The target is a bacterial TOBE domain-containing protein.

Target sequence: MLSARNILKIQITKVESSPIISLVTAKLENNKIIKSLITTESVDDLNLKINDNAIAVFKANSVIVSKNECATRLSSANELNGKIVSIKNGSVYSIIEINCNGILITASITNDSANKMDLNISDNVNVLIKASDILIGIKE

Starting minibinder: SIEEIYERMLKAFQELLKDYKSDPVILGSDIYKLSNGDYVMEAEHKGKKYLMFMDKDGYAYLEEQ

Co-folded model of the target and the binder:
Amino acid sequence: MLSARNILKIQITKVESSPIISLVTAKLENNKIIKSLITTESVDDLNLKINDNAIAVFKANSVIVSKNECATRLSSANELNGKIVSIKNGSVYSIIEINCNGILITASITNDSANKMDLNISDNVNVLIKASDILIGIKE
Amino acid sequence: SIEEIYERMLKAFQELLKDYKSDPVILGSDIYKLSNGDYVMEAEHKGKKYLMFMDKDGYAYLEEQ
């Protein structure tokens, strides 16, 4: 549905904290790096440490799909390259599944946007996720 | 306590799935605490997989996977 989630296995590699905001760096199962911007209070509450196994959680509607190369223009976004493997059209929104070197990312975009971009299965696309849209999860 | 969180999430999931008495709910073993203060766990009902989210105030919702 519109609120579908991405849940990705990660391992924490770096935590850079200011008094209020922390930048968490982690690696995905395919060794690509992602970054998450969360409160320093959350880092403390979760007791995040380097080498922790964790999850990255973000909404499908927070995923931006682009056919253009964007890496040099987007300083605070995570960017993954992948191939569309599934498109499911609903009444208003389309669910797009993208395989990014073994990591499956789900995007939810309006049907109008999907049509304007002419998205098709097997298209190569860039997946963009803002660091502030990624939650970090630790097993209780 | 973790047990209290588990019991609250189980109760919320059962209330959101009205037919749980005739079709059992199967909970995942792991609860994750998220950086926004929410909790998330996996559940299964009638062969469908769900994510259950619950905030610190006990408000919960389901997402079918």
């Amino acid at each position: 549905m519109l609120s579908a989630r991405n849940i990705l296995k990660i391992q924490i590699t770096k935590v850079e904290s200011s008094p209020i905001i922390s930048l968490v760096t982690a690696k995905l199962e395919n060794n690509k790096i992602i970054k998450s911007l969360i409160t320093t209070e959350s880092v403390d509450d979760l007791n995040l440490k380097i080498n922790d196994n964790a999850i990255a959680v973000f909404k499908a509607n927070s995923v931006i799909v682009s056919k253009n190369e964007c890496a040099t223009r987007l300083s605070s976004a995570n960017e993954l390259n992948g191939k569309i493997v599934s498109i499911k059209n609903g009444s208003v929104y389309s669910i797009i599944e993208i395989n990014c070197n073994g990591i499956l990312i789900t995007a939810s975009i309006t049907n109008d946007s999907a049509n304007k971009m002419d998205l098709n299965i097997s298209d190569n696309v860039n997946v963009l996720i803002k660091a502030s849209d990624i939650l970090i999860g630790i097993k209780e | 306590s973790i047990e209290e969180i588990y019991e609250r999430m189980l109760k919320a999931f059962q209330e959101l799935l009205k037919d749980y008495k005739s079709d059992p709910v199967i909970l995942g073993s792991d609860i994750y605490k998220l950086s926004n203060g929410d909790y998330v766990m996996e559940a299964e009902h009638k062969g469908k997989k769900y994510l259950m989210f619950m905030d610190k105030d006990g408000y919960a919702y389901l997402e079918e996977q």

Every structure and every effect on binding described here is a computer prediction, not a measurement.

The first variant makes the binder substitutions Y32F and E63Q, and predicted binding stays about the same. F32 still lies against target I55, I138 and K139, suggesting the hydroxyl is dispensable. Q63 trades a salt bridge with target R5 for a hydrogen bond to its backbone. The starting design remains the reference, the best so far, on which variants are built.

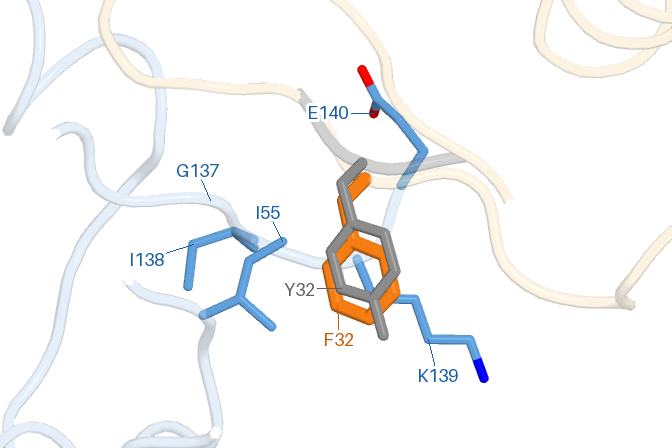
Y32F near target I55, I138 and K139, with the old side chain gray, the new one orange and target residues blue. These views use one predicted model apiece and draw its polar contacts as dashes; the text counts only contacts that most of the models share.

Together, D30E, F53H and E63D are predicted to weaken binding. The salt bridges to target K139 and R5 survive, while H53 and D63 add hydrogen bonds to target R5 and S3, respectively. The contacts don't explain the decline.

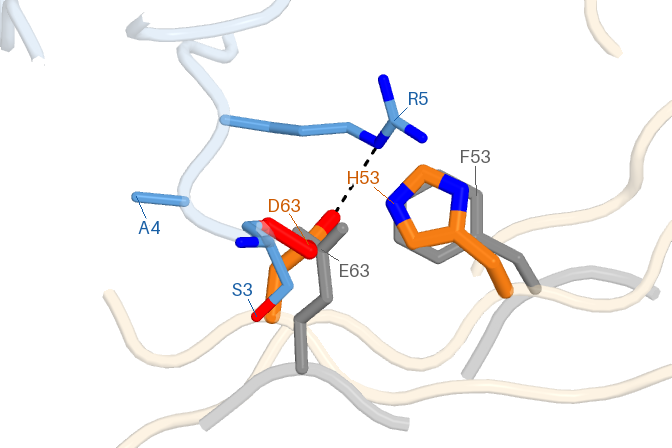
E63D and F53H beside target S3, A4 and R5.

Pairing Y6R with E63Q is predicted to strengthen binding, and this becomes the reference. Binder position 6, in the first helix, has no steady target contact before or after. Q63 again bonds to the backbone of target R5, while binder L34, F53 and Y61 gain packing against target V57, I7 and R5, respectively. Neither substitution can take sole credit.

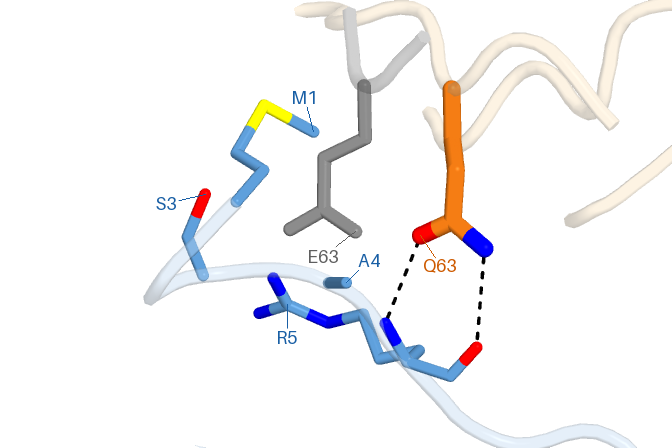
E63Q with target M1, A4 and R5.

L34H with the reversal Q63E weakens predicted binding. The salt bridge to target R5 returns, but H34, in the first strand, loses leucine's contact with target I55, and binder L51 and F53 let go of target I7. A polar ring may suit this greasy patch poorly.

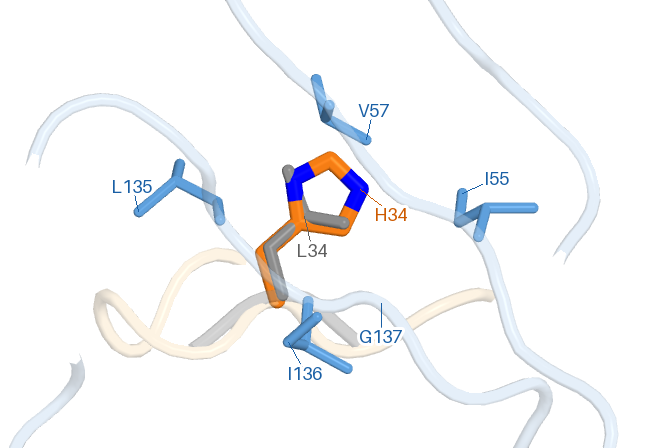
L34H among target I55, V57 and G137.

With K33F and S35A, binding is predicted to weaken sharply. F33 keeps lysine's contacts, but A35, in the loop after the first strand, lacks the hydroxyl that bonds to the backbone of target I136. Losing that bond, or the positive charge near target E140, could be responsible.

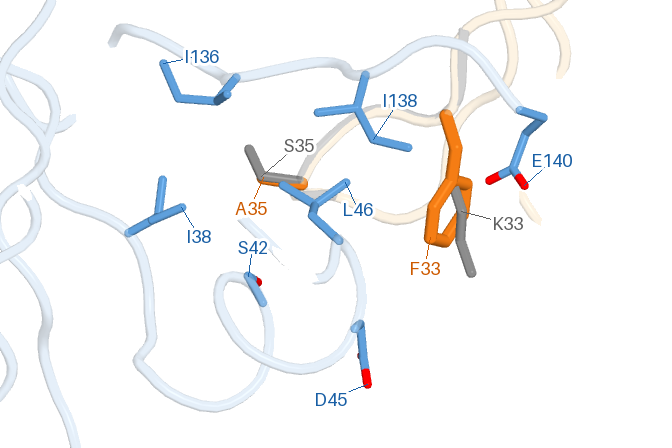
S35A and K33F near target L46, I136 and E140.

Y32F plus K33R leaves predicted binding essentially level, so the reference stays. The ring keeps its neighbors, and R33 adds a salt bridge to target E140 and a hydrogen bond to the backbone of target D45, with no evident benefit.

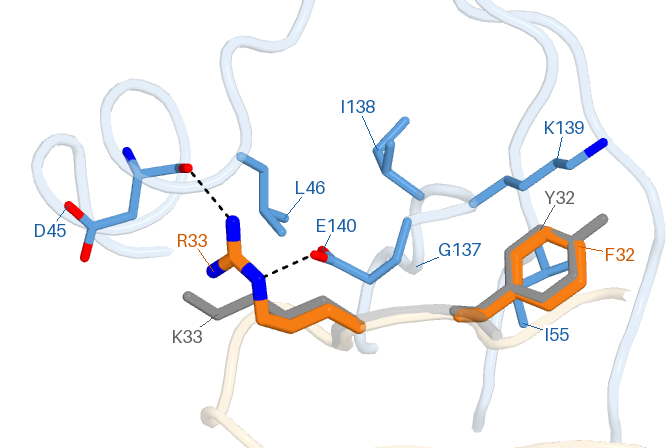
K33R and Y32F alongside target D45, I55, I138 and E140.

Next, F53Y and Q63M are predicted to weaken binding. Y53 loses touch with target I7, methionine cannot make glutamine's bond to the backbone of target R5, and binder Y61 also leaves that arginine. A looser hold on the target's N-terminal segment is a plausible cause.

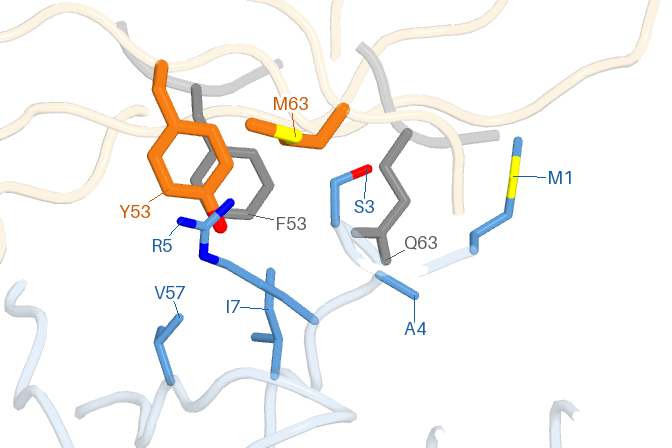
Q63M and F53Y around target S3, R5 and I7.

Combining Y32S, S35M and Y39N greatly weakens predicted binding. The binder can't be placed reliably, so its new contacts are unknown. Removing the ring that covers target I55 and I138 may hurt, as may enlarging the serine beside target I136.

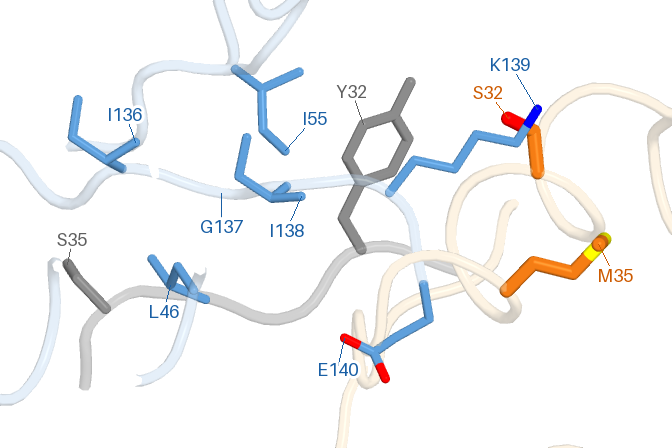
S35M and Y32S overlaid on the reference pose, near target I55, I136 and I138.

A variant carrying I31H, Y32I and Q63Y is predicted to bind far more weakly. H31 adds a hydrogen bond to target E140, and I32 retains tyrosine's neighbors, though perhaps with a poorer fit. Meanwhile, binder positions 61 and 63 both lose their hydrogen bonds to target R5.

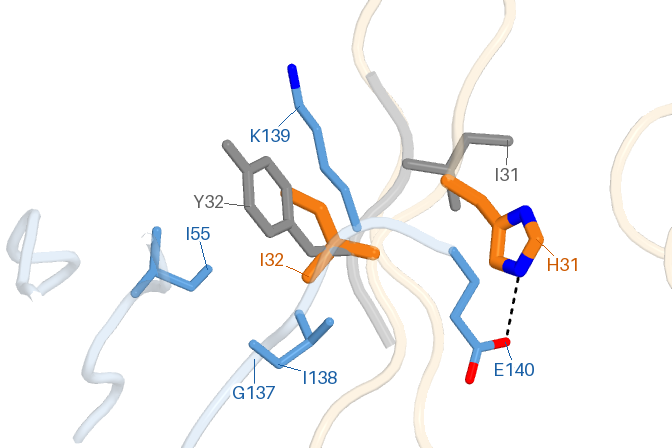
Y32I and I31H next to target I55, I138 and E140.

I31Y, L34A and F53Q are predicted to weaken binding severely. Y31 adds contact with target E140, but A34 no longer reaches target I55 and V57, and Q53 gives up its packing against target R5 and I7 for a hydrogen bond to the arginine. Lost hydrophobic contact is a likely cost.

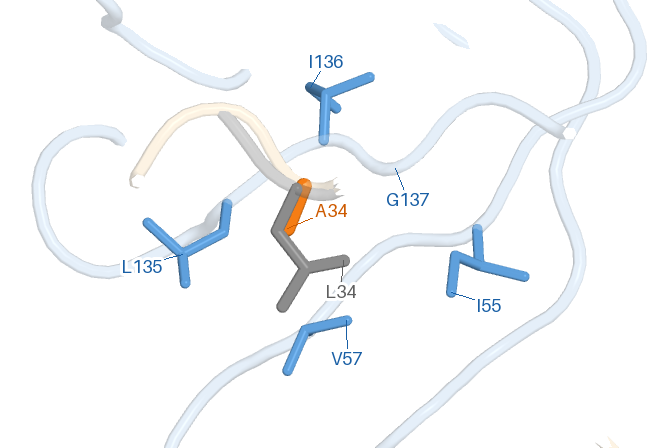
L34A with target I55, V57 and G137.

Predicted binding weakens with I31M and V40I. M31 keeps the backbone hydrogen bond to target E140 and now leans against that residue, while I40, in the second strand, reaches target V57. These added contacts offer no clear reason for the drop.

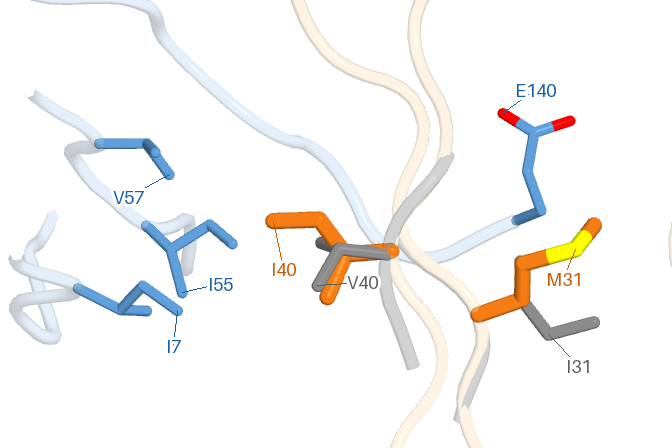
I31M and V40I with target I7, V57 and E140.

Introducing I31S, L34R and L51I weakens predicted binding drastically. No dependable bound arrangement emerges. One suspect is the charge R34 would bring to target I55 and V57, where leucine offers a nonpolar match.

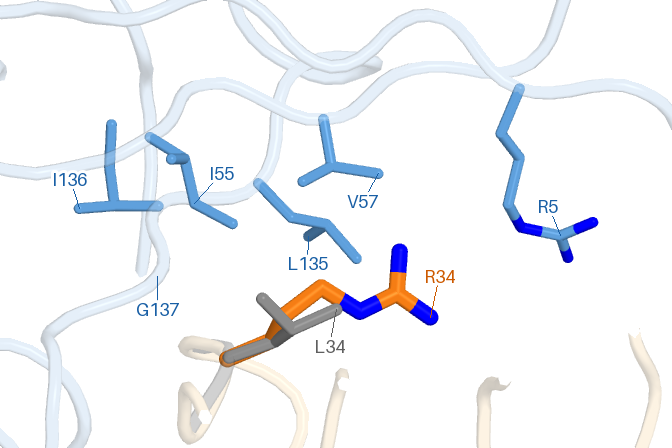
L34R near target R5, I55 and V57.

S35H and F53Q are predicted to make binding much weaker. H35 keeps the hydrogen bonds to target I136 but loses the one from its backbone to target S42, perhaps because the larger ring shifts the loop. Q53 again misses target I7, and binder Y61 disengages from target R5.

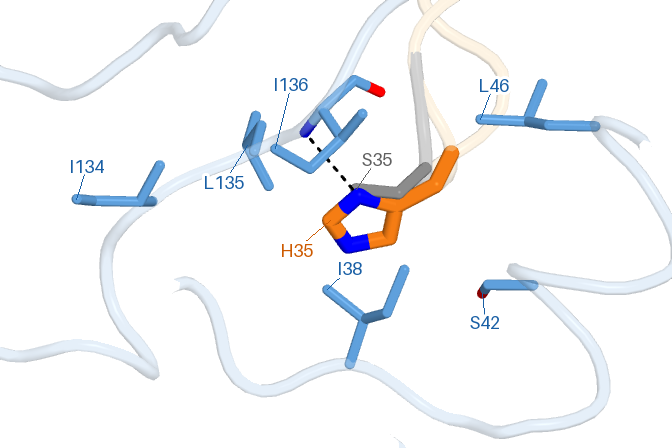
S35H among target I38, S42, L46 and I136.

For D30A, S35R and F53M, the prediction is far weaker binding. The binder's position is too uncertain to assign contacts. Alanine cannot keep the salt bridge to target K139, and arginine may be too bulky for serine's place beside target I136.

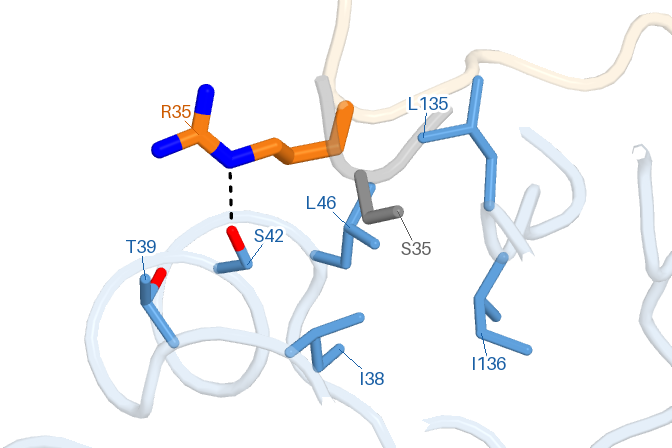
S35R beside target I38, S42 and I136.

The combination of L51M, Y61E and L62E is predicted to strengthen binding, and all three join the reference. In the fourth strand, E61 replaces tyrosine's hydrogen bond and packing with a salt bridge to target R5. M51 touches target I7 as leucine does, and binder position 62 still makes no steady target contact. The charge pair is an appealing explanation, but no variant isolates it.

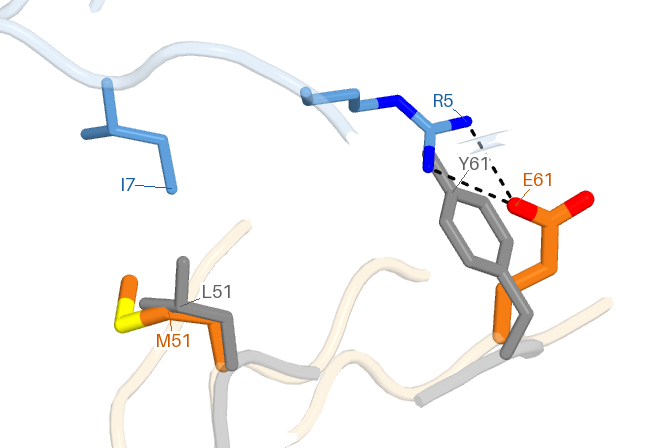
Y61E and L51M with target R5 and I7.

L34F and E61A weaken predicted binding substantially. F34 keeps target I55 and V57 and also reaches target L135, I136 and G137, while A61 forfeits the salt bridge to target R5. The missing charge, crowding by the ring, or both may be to blame.

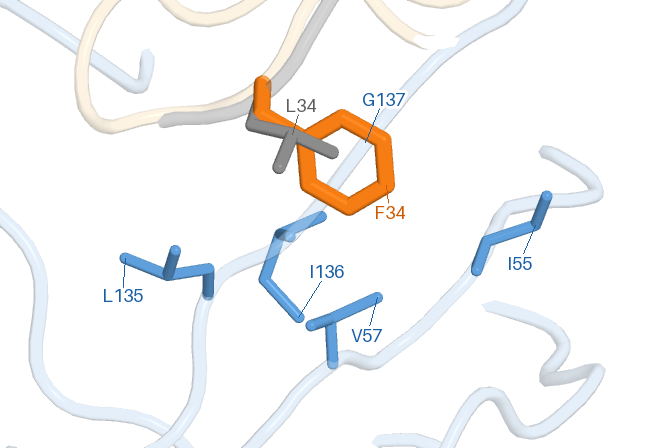
L34F among target I55, V57, L135 and I136.

With D30I, K33E and L34I, predicted binding falls steeply. I30 loses the salt bridge to target K139, E33 brings a like charge close to target E140, and I34 exchanges target I55 and V57 for L135. Both charge and shape seem less well matched.

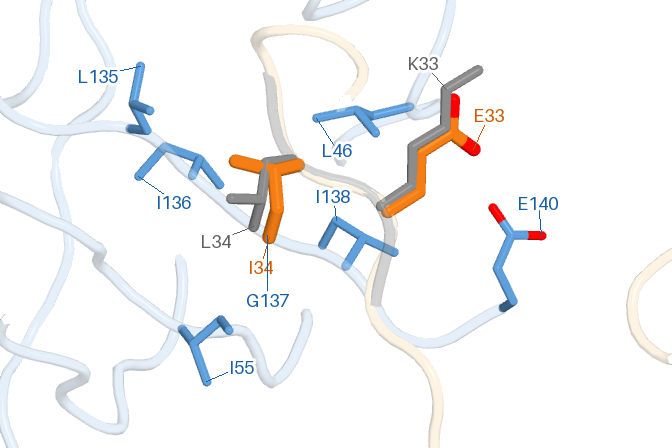
K33E and L34I near target I55, L135 and E140.

D30E, I31K and E61P are predicted to weaken binding greatly. E30 still pairs with target K139 and K31 gains a salt bridge to target E140, but P61 loses the one to target R5. Proline may also distort the strand, since it lacks a backbone NH.

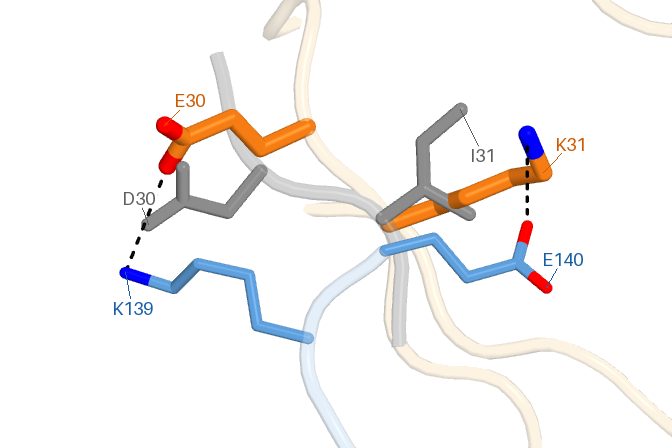
I31K and D30E beside target K139 and E140.

Applied to the current reference, Y32F and K33R make no appreciable difference to predicted binding and are not kept. As before, F32 preserves the ring's contacts and R33 adds links to target D45 and E140.

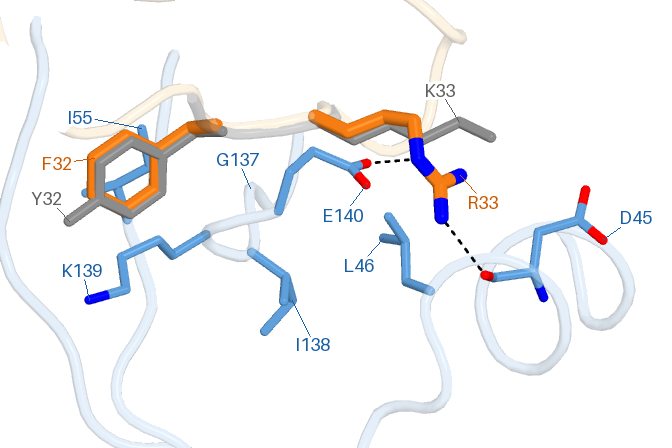
K33R and Y32F with target D45, I55, I138 and E140.

The best design overall carries Y6R, L51M, Y61E, L62E and E63Q. It has a confidently modelled interface and is predicted to bind more strongly than the start.

Final sequence: SIEEIRERMLKAFQELLKDYKSDPVILGSDIYKLSNGDYVMEAEHKGKKYMMFMDKDGYAEEQEQ

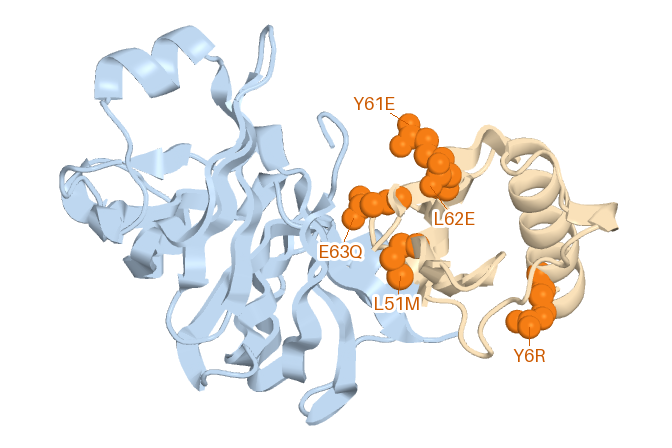
The final complex, with the target pale blue, the binder pale orange and side chains that differ from the start as orange spheres.

The predictions favor a binder that runs alongside target residues 136 to 140, held by backbone hydrogen bonds from binder positions 31, 33 and 35. In that stretch of the binder, they favor aspartate at 30 facing target K139, isoleucine at 31, tyrosine or phenylalanine at 32, and lysine or arginine at 33 near target E140. Leucine at 34 covers target I55 and V57, and a small serine at 35 offers its hydroxyl to the backbone of target I136.

Around target R5 and I7, the favored binder has nonpolar side chains at 51 and 53, glutamate at 61 to pair with the arginine, and glutamine at 63 to bond with its backbone.

Because substitutions come in groups, these preferences are inferences. Still, the predictions argue against resizing L34 or making it polar, replacing S35, removing the ring at 32, adding polarity at 53, placing an acid at 33, or stripping the acids from 30 and 61, even when the variant gains contacts elsewhere.